The target was a TonB-dependent receptor from an unclassified Siphonobacter, possibly a single domain of it.

Target sequence: MTIEGQLVTRQNQPISDATILIQSGPGAFAEVAALTDANGKFSLSGLNQPGDYQVLVTTTVQQKSFTVHVPATSQTFVL

Starting nanobody, numbered sequentially along the chain: QVQLVESGGGLVQVGGSLRLSCVVSGSVSGIRIMGWYRQAPGKRREMVADIYTGGVTNYAGSVKGRFTISRDNAKKTSYLQMNNVKPEDTGVYYCRLIALRLYWGQGTQVTVSS

Co-folded model of the target and the binder:
Amino acid sequence: MTIEGQLVTRQNQPISDATILIQSGPGAFAEVAALTDANGKFSLSGLNQPGDYQVLVTTTVQQKSFTVHVPATSQTFVL
Amino acid sequence: QVQLVESGGGLVQVGGSLRLSCVVSGSVSGIRIMGWYRQAPGKRREMVADIYTGGVTNYAGSVKGRFTISRDNAKKTSYLQMNNVKPEDTGVYYCRLIALRLYWGQGTQVTVSS
């Protein structure tokens, strides 16, 4: 199972080179961050159980946590 | 193997000062944030201070103006200067590192006595 999506500003501008980490969730999951690409896209793989995951987004100037209910459609995270 | 090693905890009197240190041992890349969290008995672990790689800082409202976070990038070390401490500052202080993984230290006890 995978959490995929895009990280954007409130003005819908992509945010690159941010880390996307799972802080908590059910079962085992990969503890290595995904990085957002030039279009703000990311993919977190290696989830083995459905449920609520707390996902931490970190940039060079801020961080914000999001709840994702897996299995999920593509996410849009707004900072 | 990456480890976070806290030091500087102990007993301090109300109104006093204490300085905590957290050293990152091992090879780690992509450091974004070094920070400090704390937990008092029976309470949730709470954010105290964060410092970003670019030097931006963020503080919990309860410590703003009293605590200062800083870092030494060459030594991969963060510092928490605790001034004018209060009884409610008592707790276990944990170093947190956000890089390509999330790392926690084992914690160091701070006890504020009157």

All structures and binding outcomes described here came from a model, and none was measured.

## Step 1: Y52D+L100G

Y52D+L100G reduced predicted binding relative to the starting design, the initial template. In CDR2, the binder's Y52 had rested against target T60, V61 and Q62 and hydrogen-bonded to the backbone of target Q63. In CDR3, L100 had paired its backbone with target A33 and its side chain with target L35. The variant could not be placed reliably, possibly because both mutations removed nonpolar surface.

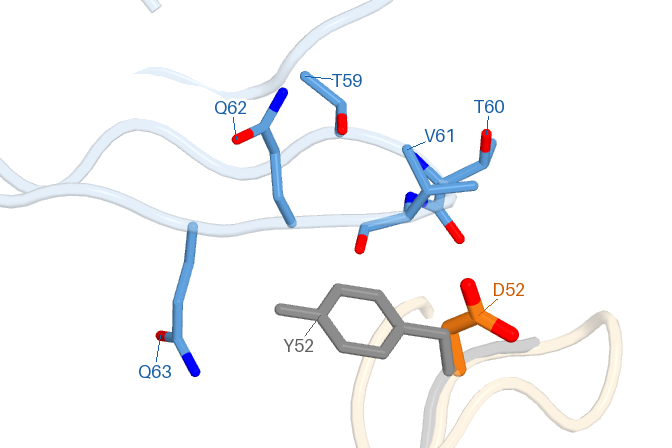
Y52D is overlaid on the template's pose near target T59 to Q63, with the old side chain gray, the new one orange and target residues blue. Dashes in these pictures mark polar contacts in a single prediction; the text counts only contacts that most of the models share.

## Step 2: Y52I

Y52I scored below the template, and its binding pose was uncertain. Isoleucine is hydrophobic but has neither the flat ring that lay along target T60 to Q62 nor a hydroxyl. Hydrophobicity alone therefore seemed insufficient at this position.

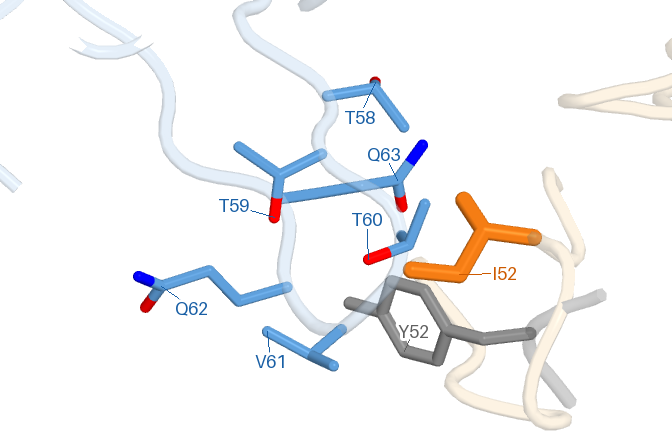
Y52I is shown with target T58 to Q63.

## Step 3: G30Y+V56P

G30Y+V56P greatly improved predicted binding and became the template. In CDR1, G30 had made no stable contact, whereas Y30 reached the hydrophobic target L35. In CDR2, P56 kept valine's contact with target V61, and the binder's Y52 exchanged its hydrogen bond to the backbone of target Q63 for one to the side chain. Added nonpolar contact and a loop stiffened by proline could both have contributed.

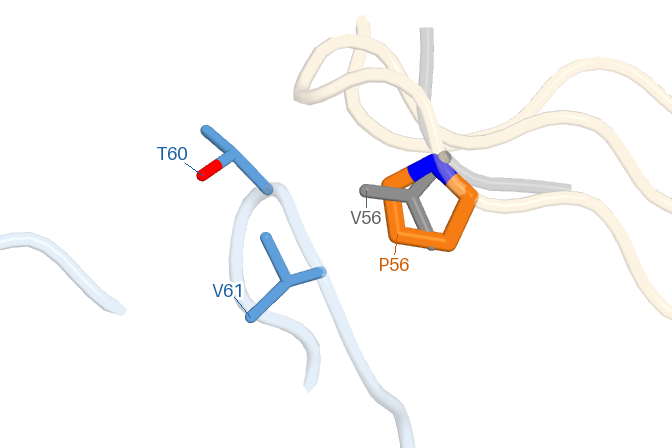
V56P is shown with target T60 and V61.

## Step 4: R32T+G54Y

R32T+G54Y strongly underperformed the template in silico. The binder's R32, in CDR1, had formed a salt bridge with target D17, hydrogen-bonded to its backbone and lain against target T19 and T58. G54, in CDR2, had made a backbone hydrogen bond with target T60. No dependable pose emerged. Threonine lacks arginine's charge and reach, and tyrosine may have crowded the close backbone approach.

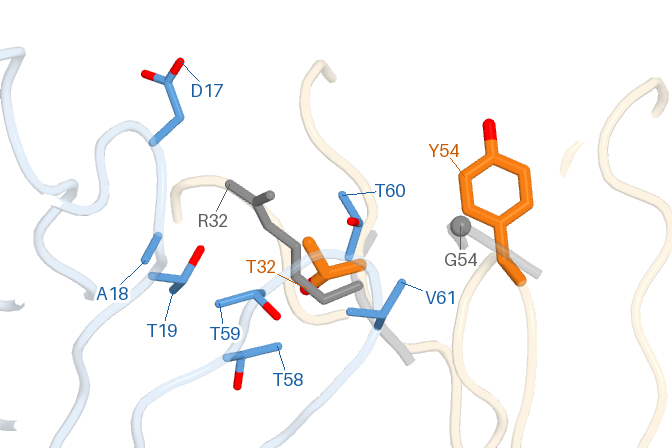
R32T+G54Y is shown with target D17 to T19 and T58 to V61.

## Step 5: G54N+L100F

G54N+L100F was far inferior by the score. N54 touched target T60 but lost glycine's backbone hydrogen bond to it. F100 retained the backbone bond to target A33 and the contact with target L35, and also leaned on that alanine. The binder's Y52 regained its bond to the backbone of target Q63. The lost bond at position 54 was a plausible cause, although a cost from the larger F100 could not be excluded.

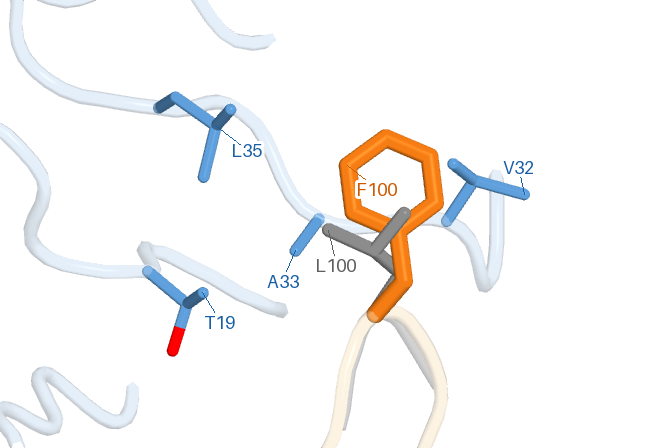
L100F is shown with target T19, V32, A33 and L35.

## Step 6: R32I+G55S

With R32I+G55S, predicted binding fell sharply, and the model found no convincing pose. Isoleucine could not reproduce the salt bridge between the binder's R32 and target D17. G55 had only grazed target T60, so any cost of serine may have come from restricting the CDR2 backbone.

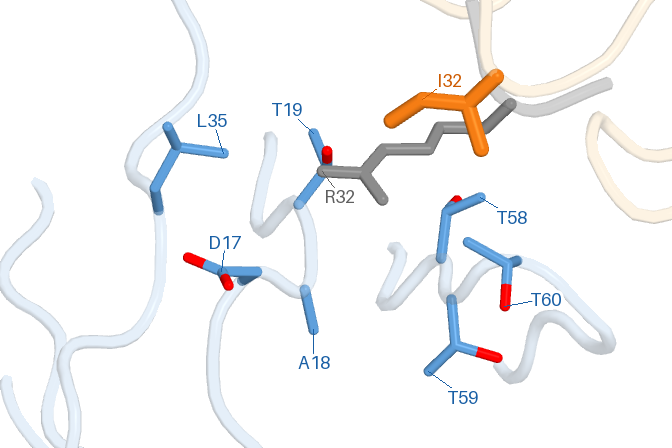
R32I is shown with target D17 to T19, L35 and T58 to T60.

## Step 7: R32Y+R96K

R32Y+R96K scored far below the template. The binder's R96, in CDR3, had been in only marginal contact with target Q23 and Q63, and lysine preserved its charge. Tyrosine, by contrast, removed the charge facing target D17. That loss was the likelier cause, though the mutations were not separated and the pose was unresolved.

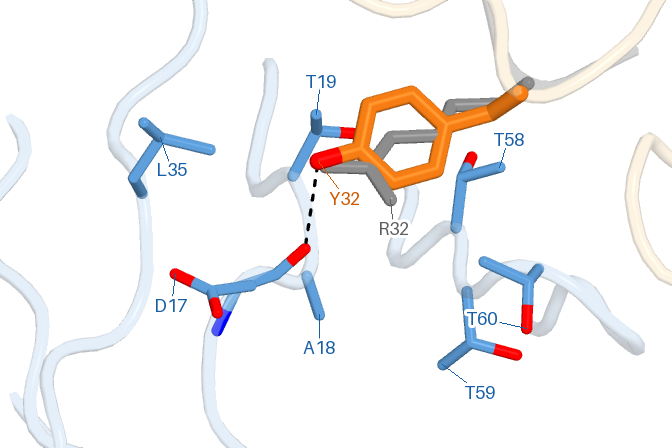
R32Y is shown with target D17 to T19, L35 and T58 to T60.

## Step 8: I33V

I33V outperformed the template in silico and replaced it. In CDR1, I33 had pressed against target T58 and Q63, which the shorter valine only brushed. Meanwhile, the binder's Y52 gained a hydrogen bond to the backbone of target Q63, and R96 gained one to its side chain. Removing a methyl group may have let these polar groups settle closer together.

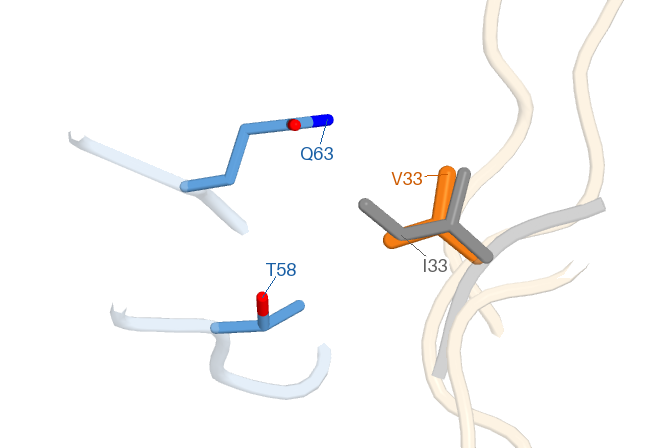
I33V is shown with target T58 and Q63.

## Step 9: Y30Q+Y52F+P56T

Y30Q+Y52F+P56T was expected to hurt binding substantially. Q30 only skimmed target D17 and L35, and T56 made little contact with target V61, so polar side chains had loosened both nonpolar contacts. F52 still lay along target T60 to Q63 but lacked tyrosine's hydrogen bonds. The binder's D50 also lost its bond to target Q63. The decline could not be assigned to any one mutation.

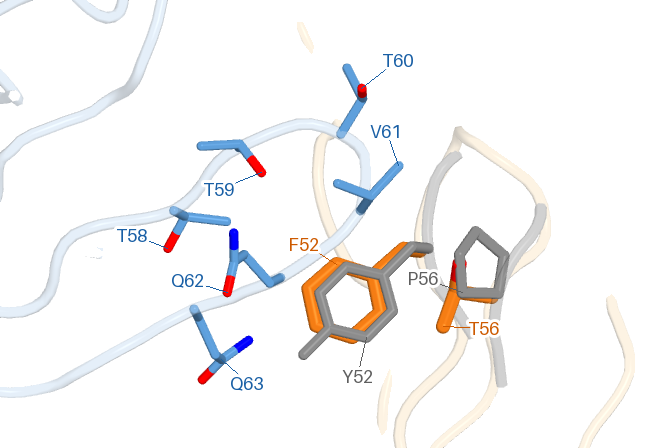
Y52F and P56T are shown with target T58 to Q63.

## Step 10: Y52F+G54A

Predicted binding was reduced by Y52F+G54A. F52 again kept the ring contacts without the hydrogen bonds to target Q63. A54 preserved the backbone bond to target T60 and added side-chain contact, while the binder's T53 gained a backbone bond to the same residue. These gains did not offset whatever was lost, whether through the missing hydroxyl or through strain from replacing glycine.

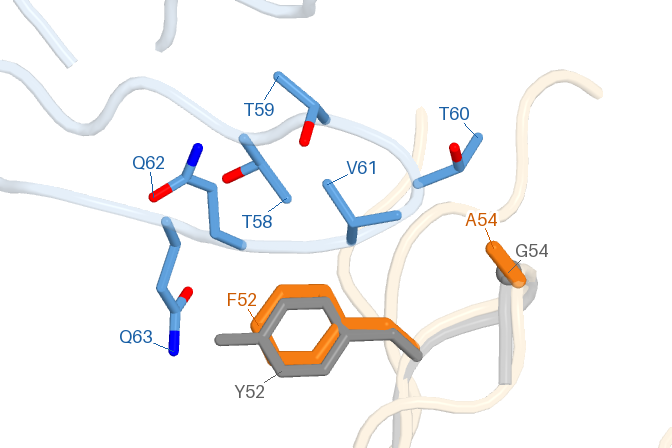
Y52F+G54A is shown with target T58 to Q63.

## Step 11: G54S+I98A+A99S

G54S+I98A+A99S proved much inferior by the score and could not be positioned with confidence. In CDR3, I98 had rested on target T58, and A99 had lightly touched target T19, L21 and A33. Shortening one and making the other polar probably weakened the fit to this largely nonpolar surface. Serine at position 54 may also have disturbed the backbone pairing with target T60.

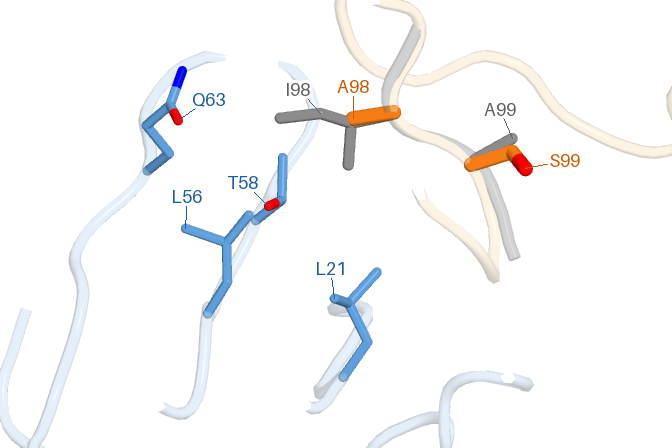
I98A and A99S are overlaid on the template's pose near target L21, L56, T58 and Q63.

## Step 12: Y30F+G55L+L100D

Y30F+G55L+L100D greatly reduced predicted binding, leaving no reliable pose. The binder's Y30 and L100 had both contacted target L35. Phenylalanine retained a ring, but aspartate would have put a charge beside that leucine, and L55 added bulk where glycine had just reached target T60. The latter two mutations seemed the more disruptive on chemical grounds.

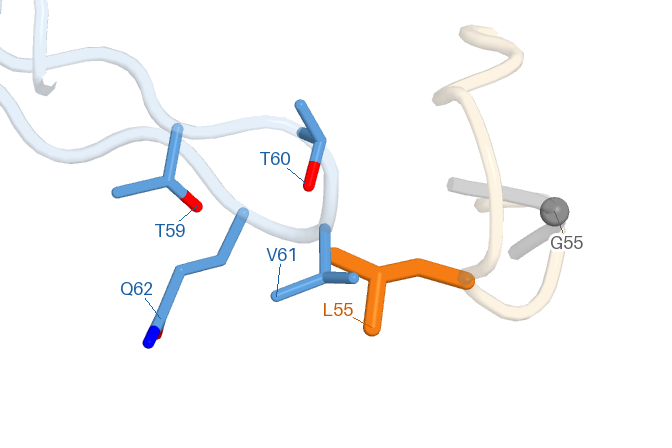
G55L is overlaid on the template's pose near target T59 to Q62.

## Step 13: Y30G+R32L+T53A

Y30G+R32L+T53A fell far below the template's score. Restoring glycine at position 30 removed the contact with target L35. L32 lay against target T19, T58 and T60 but lost arginine's salt bridge and hydrogen bond with target D17. In CDR2, A53 touched target T60 as lightly as threonine had, which pointed to the CDR1 losses as the more probable explanation.

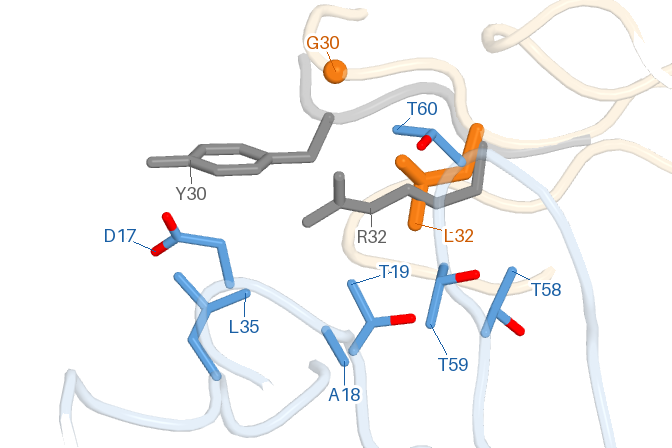
R32L and Y30G are shown with target D17 to T19, L35 and T58 to T60.

## Step 14: Y30Q+L100T

In silico, Y30Q+L100T underperformed by a wide margin. Both new side chains made only glancing contact with target L35, and T100 lost the backbone bond to target A33. The binder's R101 also left target V32. Interactions shifted around target T19, where the binder's R32 traded packing for a hydrogen bond, I98 made contact and A99 formed a backbone-mediated bond. These apparently could not replace the hydrophobic cover of target L35 and the backbone pairing.

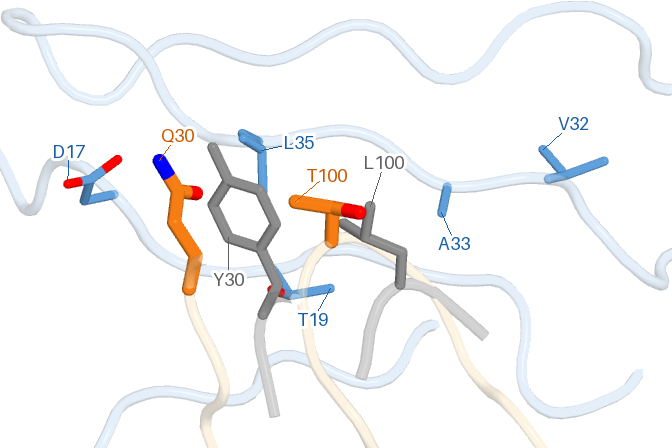
L100T and Y30Q are shown with target D17, T19, V32, A33 and L35.

## Step 15: M34I+Y52F+N58D

M34I+Y52F+N58D improved predicted binding and was adopted as the template. Binder positions 34 (CDR1) and 58 (CDR2) had no stable target contact before or after. F52 kept its contacts with target T60 to Q63 and gave up tyrosine's hydrogen bonds, so the contacts did not explain the gain. The hydroxyl was evidently dispensable in this background, which suggested that the accompanying mutations mattered in steps 9 and 10.

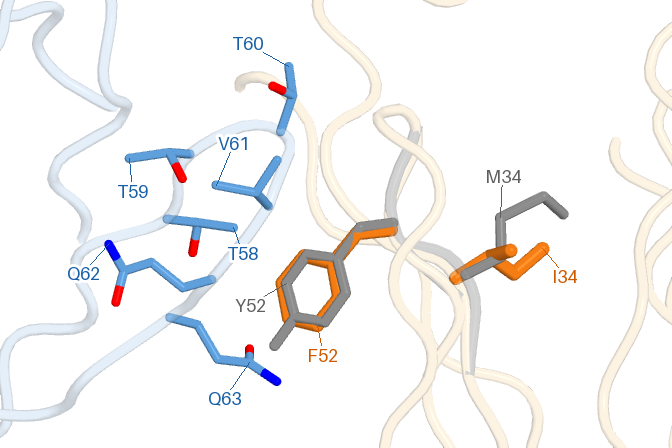
Y52F and M34I are shown with target T58 to Q63.

## Step 16: Y30M+R32W

Y30M+R32W scored below the template. M30 left target L35 and only brushed target T60. W32 kept the hydrogen bond to the backbone of target D17 and spread across target T19, L35 and T58 to T60, but formed no salt bridge. The binder's T53, I98 and L102 lost contact with target T60, L56 and L21, respectively. The bulky indole may have shifted the binder while only partly replacing arginine.

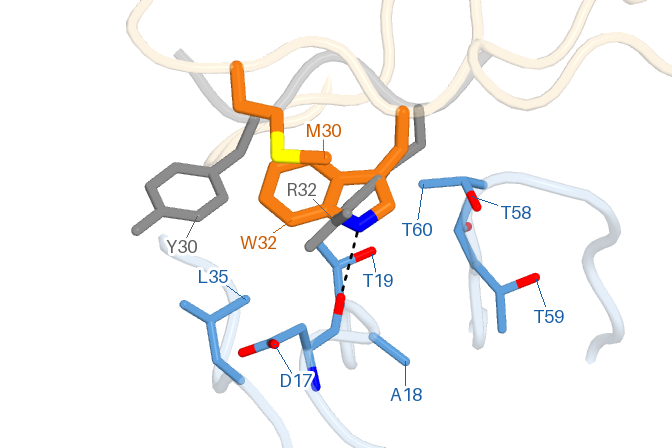
R32W and Y30M are shown with target D17 to T19, L35 and T58 to T60.

## Final design and target preferences

The best design came from step 15 and carried G30Y+I33V+M34I+Y52F+V56P+N58D. It scored far above the starting design, and its interface was predicted with confidence.

Final sequence: QVQLVESGGGLVQVGGSLRLSCVVSGSVSYIRVIGWYRQAPGKRREMVADIFTGGPTDYAGSVKGRFTISRDNAKKTSYLQMNNVKPEDTGVYYCRLIALRLYWGQGTQVTVSS

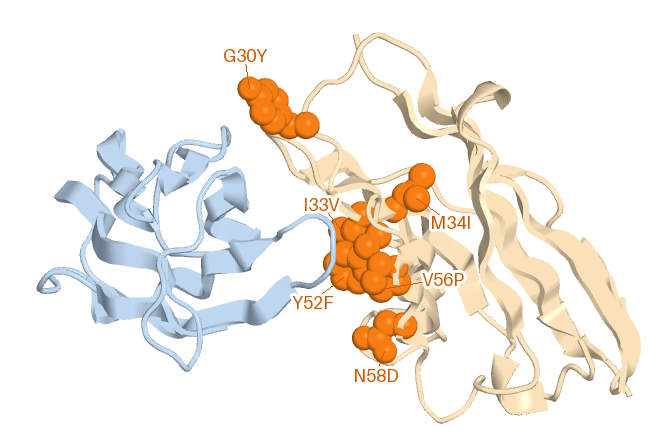
The final complex is shown with the target pale blue, the binder pale orange and the side chains that differ from the start as orange spheres.

In CDR1, the predictions favored arginine at position 32, pairing with target D17 while lying across target T19, T58 and T59. They also favored tyrosine at 30 against target L35, and valine over isoleucine at 33.

In CDR2, they favored an aromatic ring at 52 along target T60 to Q63, with the hydroxyl optional. The best design also had glycine at 54 for backbone pairing with target T60, glycine at 55, and proline at 56 against target V61. The binder's D50 and R96 supplied hydrogen bonds to target Q63.

In CDR3, the favored arrangement was largely hydrophobic. I98 met target L56 and T58, L102 met target L21, and L100 covered target L35 while pairing its backbone with target A33. R101 added a salt bridge to target E31 and contact with target V32.

The predictions disfavored neutral replacements for the binder's R32, side chains at 54 or 55, nonaromatic residues at 52, and small or polar residues facing target L35. Only the preferences at 33 and 52 were tested with single mutations, so the others remained inferences from combined changes or from contacts.